The target is a helix-turn-helix DNA binding domain protein from Omegavirus, and the sequence used here may be just one domain of it. The binder is an antibody Fv, with its heavy chain (HC) and light chain (LC) each numbered sequentially.

Target sequence: MSLTDRLAARRQYATLSNNGCATCKWLATRSNQERADIDAWIDAGLSLTPLHEECVAEGLPVGLSAFTGHVRKCHKR

Starting design: VH: EVQLVESGGGLVQPGGSLRLSCAASGYTISSSIMNWVRQAPGKGLEWVGMILVKSDITRYNQKFKDRFTISVDKSKNTLYLQMNSLRAEDTAVYYCARDTDLDDVLVMAYWGQGTLVTVSS VL: DIQMTQSPSSLSASVGDRVTITCRASKTVFGFLAWYQQKPGKAPKLLIYSASNLHSGVPSRFSGSGSGTDFTLTISSLQPEDFATYYCQQYFGRPWTFGQGTKVEIK

Predicted complex (target, then binder):
């Protein structure tokens, strides 16, 4: 396992907390590619409604309002 | 008042097919997240799958993929479960349930009363 | 799949007893845990969501606690209408999974 892989695993663990954002917790379980695709959608300024629907289909357990709040608070621009 | 009423259960032989219905009232199903959950007699609960009705996206517990299909007729406000190639272990009460946003989490808060499917020769 | 293990599988108790049911997840589900009550011939009824939040209309004698992998449902003073089977359910990882149930019977 490469240093890159080990650091990615450590970073993922370091961002998980019991009192953190629910969407952040769920995103930490997604692959690097899935997170990159989600980030690219948001960075392109596309509507968050269909993005949320696709995430719910993959198991995101939060509603649209909480999801959009996550994007504003936690998504680094 | 939200109500969910399942129907279409009954006795069927192994290898047979059956379509279950879940009629929704008190709300419009078209923007809902709907689930099927089953319970074998004397056993626990098992999630079968879901449909995000607005976008017609379905997801299944992999155990049931390729045998069970979830669909909706929006004009009838009705959810369906098509079950094919039925086996004895599919004998269960089948419930439909609606996800509800409670304090920013999506959880199955409204359930129908279930319909019994018996697979026996 | 995230395995949910409940204990005990059954218990006998008297009206007025304090009842504790535990649920353990095979990996963290954080706070994404629900508790359901089911009476014979009836659908499950949501009691608690997000590990500790009472659903509307649920009596205050019910409480939930825990996070991560270890969760507890407590009934502070058992009432006659509380004799039922109780299930935990995680809704963090797909497929969603339930515990095997805990049957609470009258002593």
């Amino acid at each position: 396992m490469s240093l890159t892989d080990r650091l990615a695993a450590r970073r993922q663990y370091a961002t998980l907390s019991n009192n953190g954002c629910a969407t952040c917790k769920w995103l930490a379980t997604r692959s690097n590619q899935e997170r990159a695709d989600i980030d690219a959608w948001i960075d392109a300024g596309l509507s968050l409604t269909p993005l949320h629907e696709e995430c719910v289909a993959e198991g995101l357990p939060v509603g649209l309002s909480a999801f959009t709040g996550h994007v504003r608070k936690c998504h680094k621009r | 008042e939200v109500q969910l009423v399942e129907s279409g259960g009954g006795l069927v032989q192994p290898g047979g097919s059956l379509r279950l219905s879940c009629a929704a009232s008190g709300y419009t199903i078209s923007s809902s997240i709907m689930n099927w959950v089953r319970q074998a007699p004397g056993k626990g609960l098992e999630w079968v799958g879901m449909i995000l009705v607005k976008s017609d996206i379905t997801r299944y517990n992999q155990k049931f993929k390729d045998r069970f299909t979830i669909s909706v007729d929006k004009s009838k406000n009705t959810l369906y479960l098509q079950m094919n190639s039925l086996r004895a272990e599919d004998t269960a009460v089948y419930y439909c349930a609606r996800d509800t946003d409670l304090d920013d989490v999506l959880v199955m808060a409204y359930w129908g009363q279930g319909t019994l499917v018996t697979v026996s020769s | 799949d995230i395995q949910m293990t409940q204990s005990p599988s059954s218990l006998s108790a008297s009206v007025g007893d304090r009842v504790t049911i535990t649920c353990r997840a095979s990996k963290t589900v954080f706070g994404f845990l629900a508790w359901y009550q089911q009476k014979p011939g009836k659908a499950p009824k949501l009691l608690i969501y997000s590990a500790s939040n009472l659903h509307s209309g649920v009596p205050s004698r019910f409480s939930g606690s825990g996070s991560g992998t270890d969760f507890t449902l407590t009934i502070s003073s058992l009432q006659p209408e509380d004799f039922a089977t109780y299930y935990c359910q995680q809704y963090f990882g797909r497929p969603w999974t339930f515990g095997q149930g805990t049957k609470v019977e009258i002593k």

The site includes a helical patch carrying A22, K25, W26 and T29, a helical stretch from T49 to E58, and the loop from G59 to G63, which leads into L64 and A66. Binder residues always carry an HC or LC label, and unlabelled residues belong to the target. All structures and binding effects below are predicted by computation, and none has been measured.

## Round 1: LC Y91M

LC Y91, in CDR-L3, rests against P61 in the target loop and is mutated to methionine. Predicted status of LC Y91M: affinity diminished versus the starting design, which remains the baseline.

Methionine only grazes G59 and P61, and the salt bridge from HC K54 to E53 is lost. Aromatic rings stack well on proline, which probably favors tyrosine here.

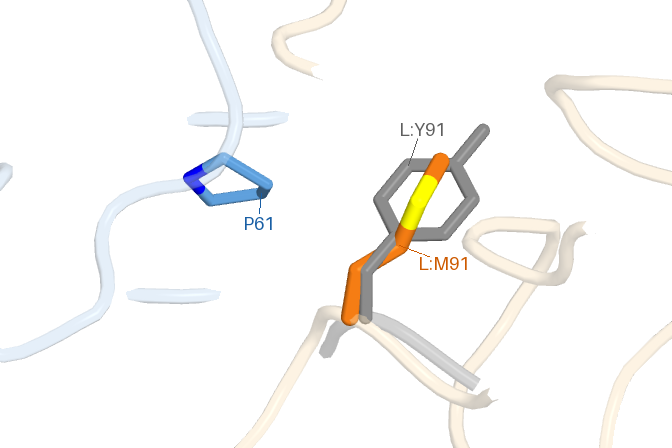
LC Y91M beside P61, with the old side chain in gray, the new one in orange and the target in blue. Here and below, any dashes link polar atoms that lie close in one sampled model; the description keeps to bonds found in a majority of the models.

## Round 2: LC F30H

LC F30, in CDR-L1, lies against K25 and becomes histidine. It would seem that LC F30H leaves predicted affinity higher, and it enters the baseline.

Histidine lies against K25 too, so the contacts do not explain the gain. A smaller, more polar ring may be more comfortable beside a charged residue.

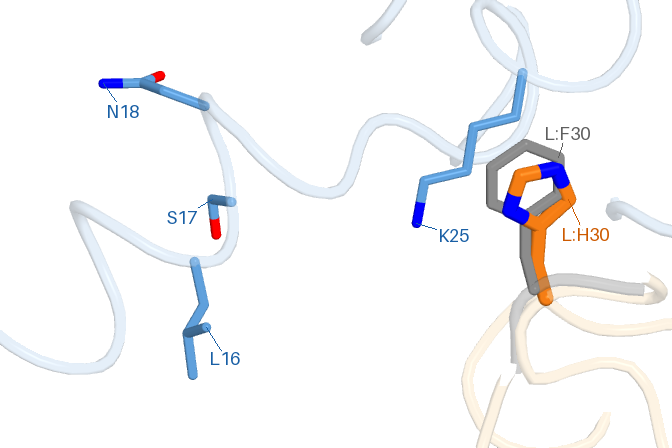
LC F30H with target residues L16, S17, N18 and K25.

## Round 3: HC L52W

In the baseline, HC L52 of CDR-H2 sits on the helical residues E53, V56 and A57. With HC L52W, the binder is expected to bind far less tightly, so leucine stays.

The variant has no reliably predicted binding arrangement. Tryptophan is probably too bulky for the space against this helix.

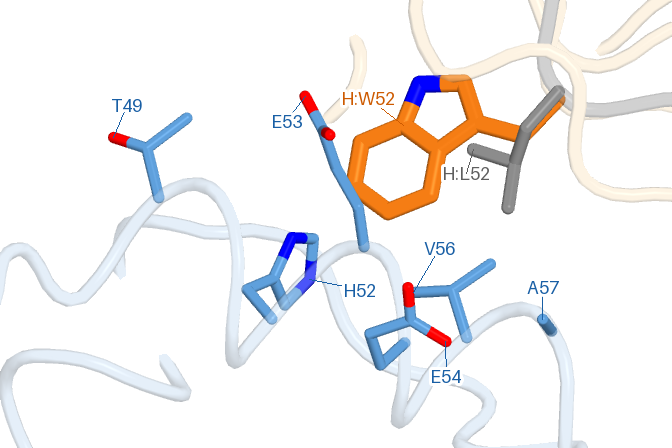
HC L52W laid onto the earlier design's pose, near E53, V56 and A57.

## Round 4: HC L106Y

HC L106, in CDR-H3, touches V56, P61, V62 and G63, and its backbone hydrogen-bonds to that of P61. It is mutated to tyrosine. Basically, HC L106Y pushes predicted binding sharply downward and is dropped.

The binder can no longer be placed with confidence. A large, rigid ring may not fit where leucine nestles against the loop.

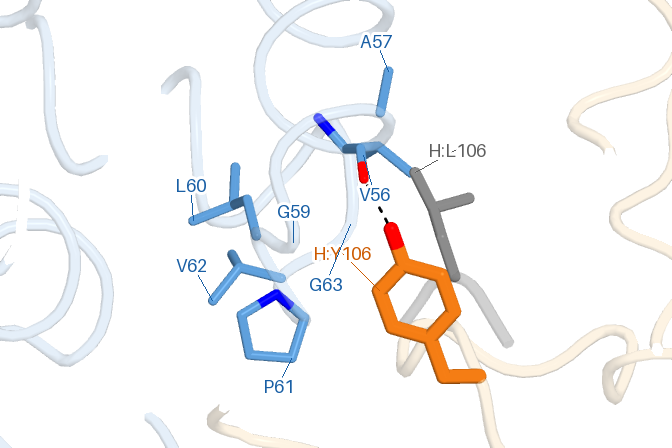
HC L106Y with V56, A57 and the target loop from G59 to G63.

## Round 5: HC L106P

The same leucine, with its loop packing and backbone bond to P61, now becomes proline. Modeling suggests that, upon HC L106P, the binder loses a great deal of affinity, and the baseline stands.

The binder shifts, and proline meets A22, P61 and V62. Proline has no backbone NH to donate, and the loss of the bond to P61 plausibly contributes to the move. The salt bridges from HC K54 to E53 and from HC R59 to E58 also break. New contacts, including HC S55 and HC I57 against E53, apparently fail to compensate.

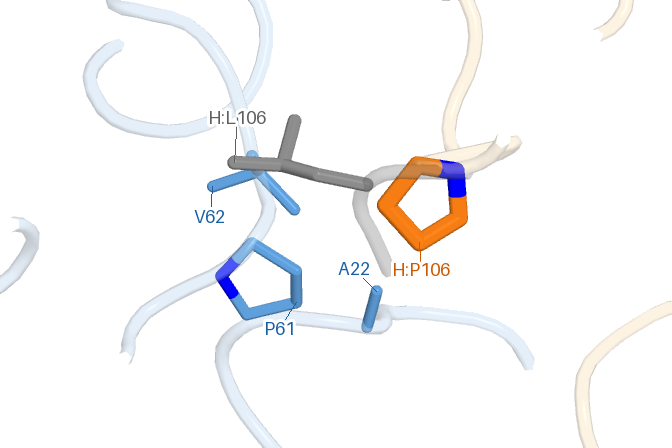
HC L106P near A22, P61 and V62, with the old binder laid onto the new pose.

## Round 6: LC F32W

LC F32, in CDR-L1, contacts A22 and P61 and is enlarged to tryptophan. Carrying LC F32W, the binder is predicted to bind far worse than the baseline, so phenylalanine stays.

Tryptophan keeps those partners and adds K25, while HC L52 loses touch with A57. The larger ring may disturb how the antibody sits, although the contacts alone hardly explain so large a drop.

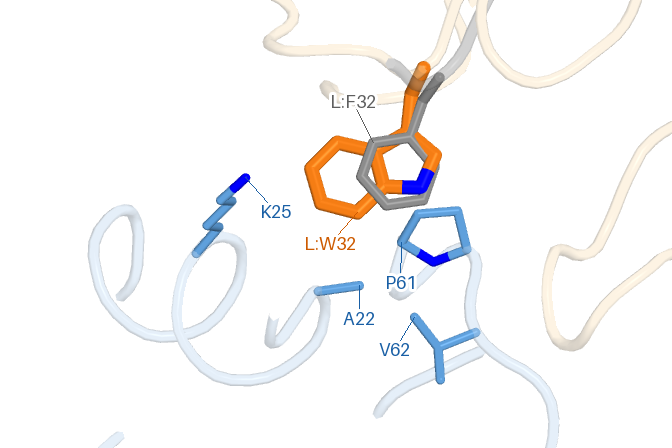
LC F32W with A22, K25, P61 and V62.

## Round 7: HC L52S

HC L52, resting on E53, V56 and A57, is mutated to serine. Predicted status of HC L52S: affinity greatly diminished versus the baseline, which is unchanged.

Serine makes no lasting contact with the target, though HC I33 now reaches V56 and HC I57 reaches A57. Together with the tryptophan result, this suggests that the position needs a medium-sized hydrophobic side chain, able to reach the helix without crowding it.

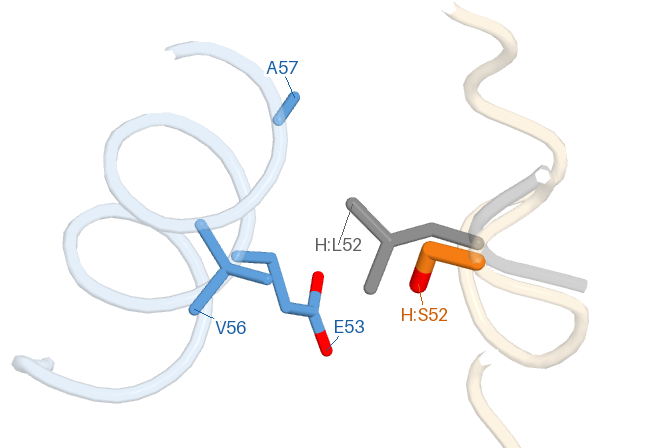
HC L52S with E53, V56 and A57.

## Round 8: LC F92Y

LC F92, in CDR-L3, lies across K25, W26 and T29, and mutation to tyrosine adds a hydroxyl to its ring. It would seem that LC F92Y leaves modeled affinity much lower, and it is discarded.

No dependable model of the complex emerges. One possibility is that the hydroxyl would be pressed against the helix with no room or no hydrogen-bonding partner.

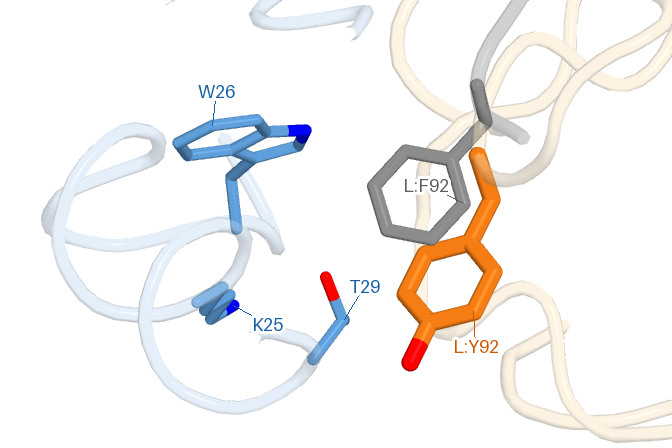
LC F92Y with K25, W26 and T29.

## Round 9: HC V105R

HC V105, in CDR-H3, just brushes P61 and V62. With HC V105R, the binder is expected to bind much less tightly, so valine stays.

The predicted complex is too uncertain to yield contacts. A long, charged side chain may be hard to accommodate beside these nonpolar loop residues, even where the original makes little contact.

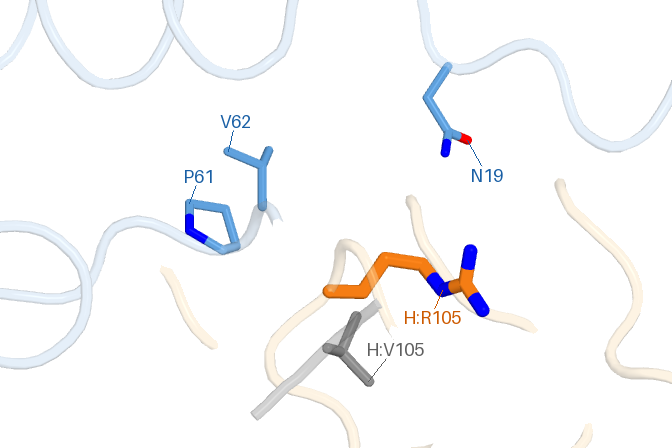
HC V105R with N19, P61 and V62.

## Round 10: LC R94Y

LC R94, in CDR-L3, hydrogen-bonds to the backbone of V56 and A57 and leans on G59. It becomes tyrosine. Basically, LC R94Y pushes computed binding far downward and is not kept.

Tyrosine retains the bond to V56 and the contact with G59, while HC R59 takes up a bond to the A57 backbone. Elsewhere, HC K54 loses its salt bridge to E53, HC L52 leaves A57, and LC H30 trades K25 for T29. Arginine probably fits better because its flexible, positive side chain suits the carbonyls exposed at the end of a helix.

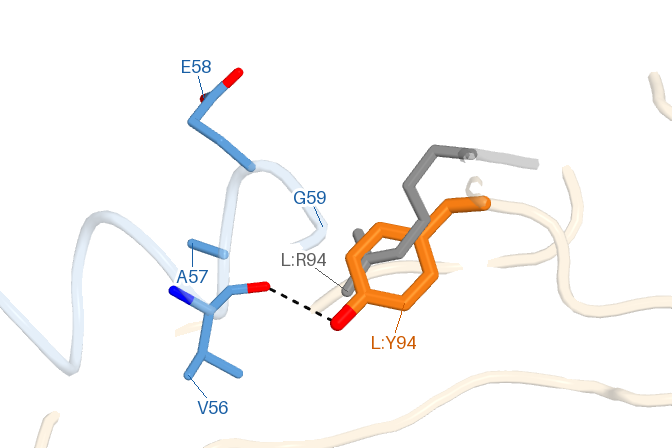
LC R94Y with V56, A57, E58 and G59.

## Round 11: HC K54R

HC K54, in CDR-H2, forms a salt bridge with E53 and is mutated to arginine. Modeling suggests that, upon HC K54R, the binder gains affinity. The mutation joins LC F30H in the baseline.

The salt bridge persists, although HC L52 no longer touches A57. Arginine's flat guanidinium group may pair with the carboxylate in a better geometry than lysine's amine does.

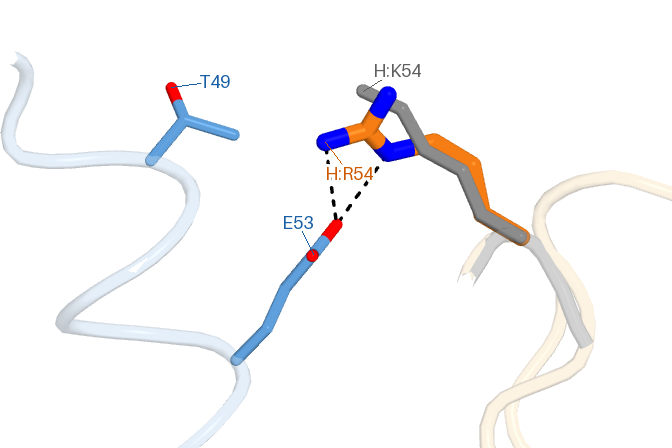
HC K54R with T49 and E53.

## Round 12: HC L106Q

HC L106, set against V56 and the loop from P61 to G63, is mutated to glutamine. Carrying HC L106Q, the binder is predicted to bind far worse than the baseline, and leucine remains.

No convincing placement on the target is found. Glutamine is close to leucine in size, so the likely problem is its polar amide on a largely hydrophobic surface.

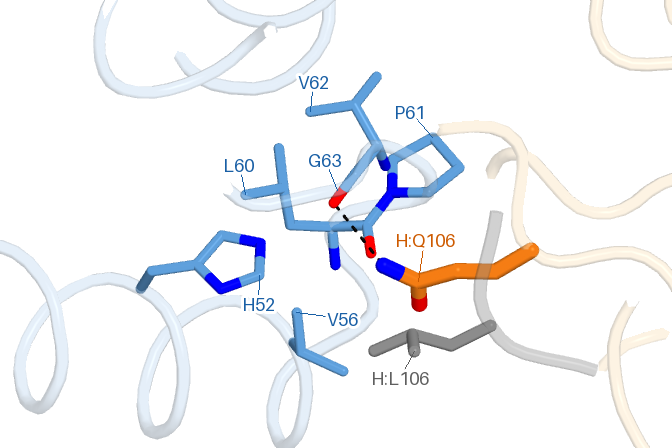
HC L106Q with H52, V56 and target residues L60 to G63.

## Round 13: LC G31E

LC G31, in CDR-L1, has no consistent contact with the target and becomes glutamate. Predicted status of LC G31E: affinity improved over the baseline, and the mutation is carried forward.

Glutamate forms a salt bridge with K25. LC H30 and LC F92 already lie against this lysine, and giving its positive charge a partner probably accounts for the gain.

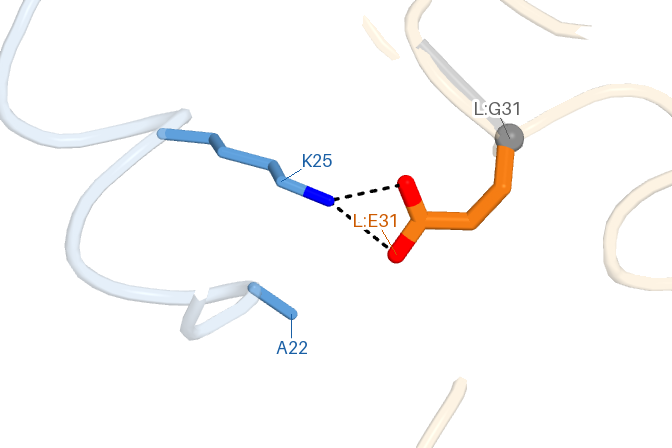
LC G31E with A22 and K25.

## Round 14: LC R94I

LC R94, bonded to the backbone of V56 and A57 and touching G59, now becomes isoleucine. It would seem that LC R94I leaves predicted affinity lower, so arginine stays.

Isoleucine contacts E58 and G59, but its side chain cannot hydrogen-bond. HC M50 and HC L52 settle onto A57, and HC R59 bonds to that residue's backbone, perhaps cushioning the loss. Neither tyrosine nor isoleucine reproduces arginine's hold on the helix end, which may be why both fall short.

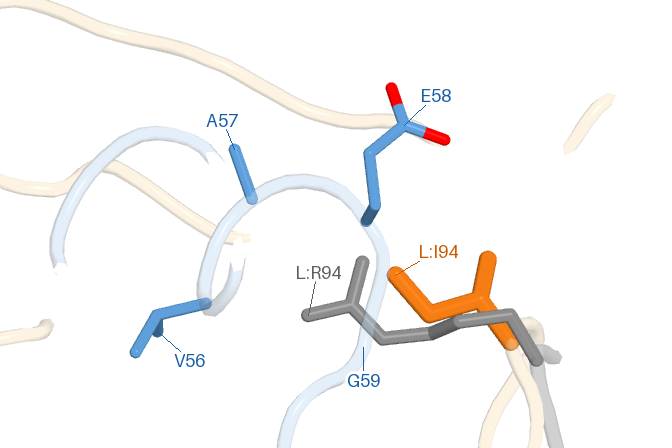
LC R94I with V56, A57, E58 and G59.

## Round 15: HC D101S

HC D101, in CDR-H3, makes only glancing contact with G63. With HC D101S, the binder is expected to bind about as tightly, and the baseline keeps aspartate.

Serine has no persistent target contact. Neither side chain appears to contribute much to the interface.

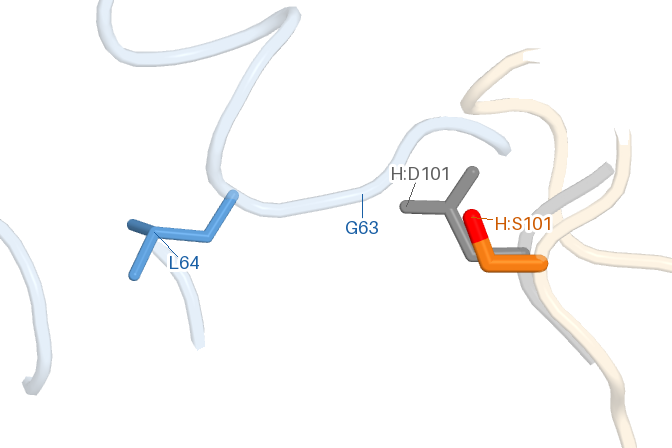
HC D101S with G63 and L64.

## Round 16: HC L106V

HC L106, which covers V56, P61, V62 and G63, is shortened to valine. Basically, HC L106V pushes predicted binding downward and is set aside.

Valine preserves the backbone bond to P61 and still touches P61 and V62, but it misses V56 and G63. LC W96 also loses G59, while HC L52 regains A57. The variants at this position suggest that it needs hydrophobicity, a backbone NH and leucine's particular size all at once.

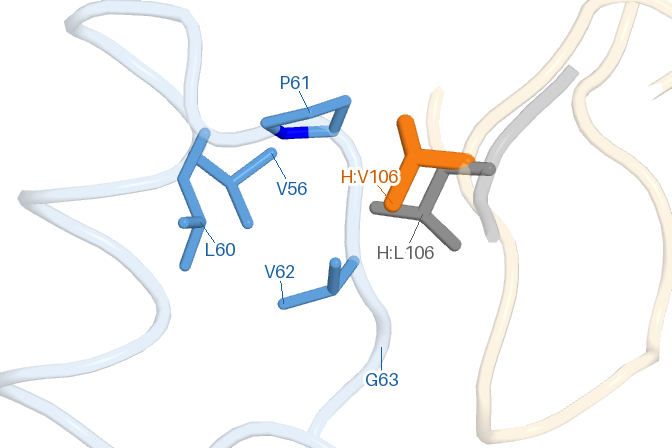
HC L106V with V56 and target residues L60 to G63.

## Round 17: LC F32W

LC F32, still against A22 and P61, again becomes tryptophan, now in a baseline that has acquired HC K54R and the neighboring LC G31E. Modeling suggests that, upon LC F32W, the binder loses affinity, and phenylalanine is retained.

Tryptophan once more touches A22, K25 and P61. A loss in both backgrounds suggests that the smaller ring fits better, despite the larger one's extra reach.

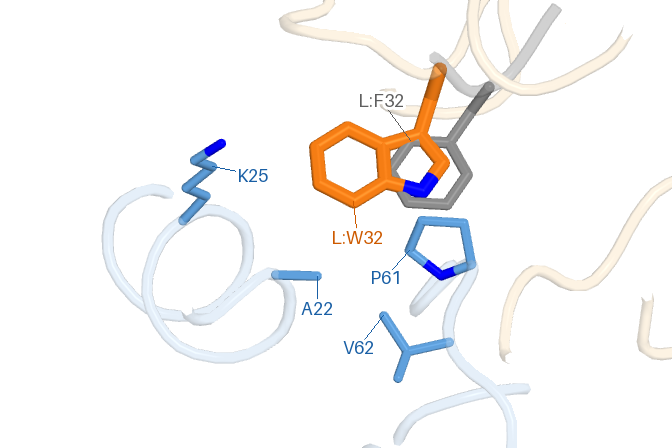
LC F32W beside target residues A22, K25, P61 and V62.

## Round 18: HC D104G

HC D104, in CDR-H3, touches A66 and forms a backbone-to-backbone hydrogen bond with G63. It is mutated to glycine. Carrying HC D104G, the binder is predicted to bind better than the baseline, and the mutation is kept.

The bond to G63 survives and the contact with A66 disappears, so the contacts offer no clear explanation. Glycine may ease the shape of the CDR loop, or spare the cost of partly burying an unpaired charge.

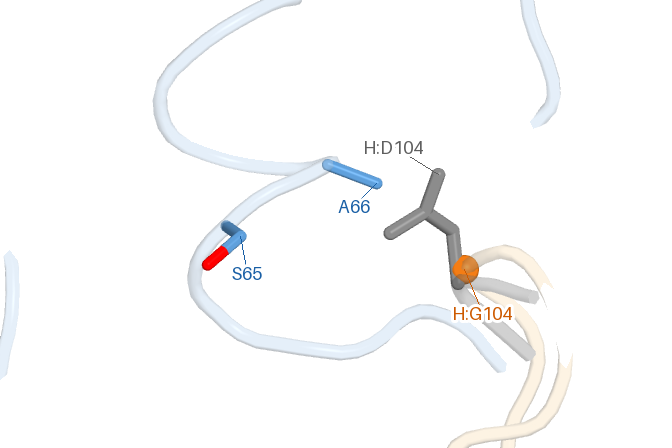
HC D104G with S65 and A66.

## What the target wants

The best design combines LC F30H, LC G31E, HC K54R and HC D104G. It is predicted to bind far better than the starting design, and its interface is modeled with confidence.

Final design: VH: EVQLVESGGGLVQPGGSLRLSCAASGYTISSSIMNWVRQAPGKGLEWVGMILVRSDITRYNQKFKDRFTISVDKSKNTLYLQMNSLRAEDTAVYYCARDTDLDGVLVMAYWGQGTLVTVSS VL: DIQMTQSPSSLSASVGDRVTITCRASKTVHEFLAWYQQKPGKAPKLLIYSASNLHSGVPSRFSGSGSGTDFTLTISSLQPEDFATYYCQQYFGRPWTFGQGTKVEIK

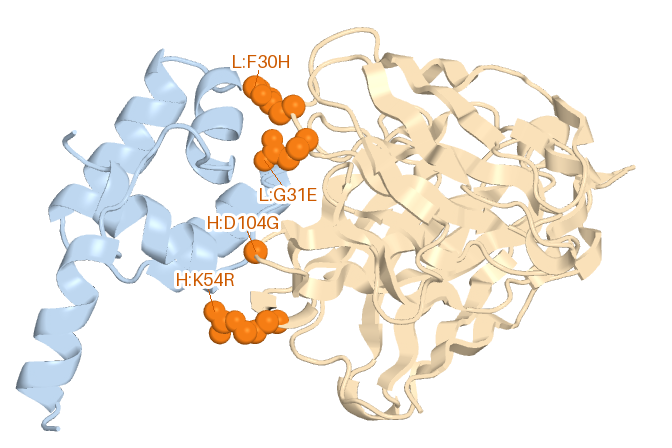
The whole final complex, with the target in pale blue, the binder in pale orange and the side chains that differ from the start as orange spheres.

At the target loop, the predictions favor closely fitted packing and backbone hydrogen bonds. Leucine at HC 106 supplies both, while LC F32 and LC Y91 set aromatic rings against P61. HC 104 bonds to G63 through its backbone, and glycine is preferred to aspartate there.

Along the acidic helix, they favor a medium-sized hydrophobic residue supported by positive charges. HC L52 covers E53 and V56, HC R54 pairs with E53, and LC R94 holds the backbone of V56 and A57. HC R59 pairs with E58, though no mutation tests it. Around K25, they favor histidine at LC 30, a negative charge at LC 31, and phenylalanine at LC 92, which extends to W26 and T29.

The predictions argue against extra bulk at HC 52, HC 106 or LC 32, against shorter or polar replacements for either leucine, and against proline at HC 106. They also disfavor a ring hydroxyl at LC 92, arginine at HC 105, methionine at LC 91, and tyrosine or isoleucine at LC 94. Overall, they favor preserving the central hydrophobic fit and backbone bonds while tuning charge and polarity around them.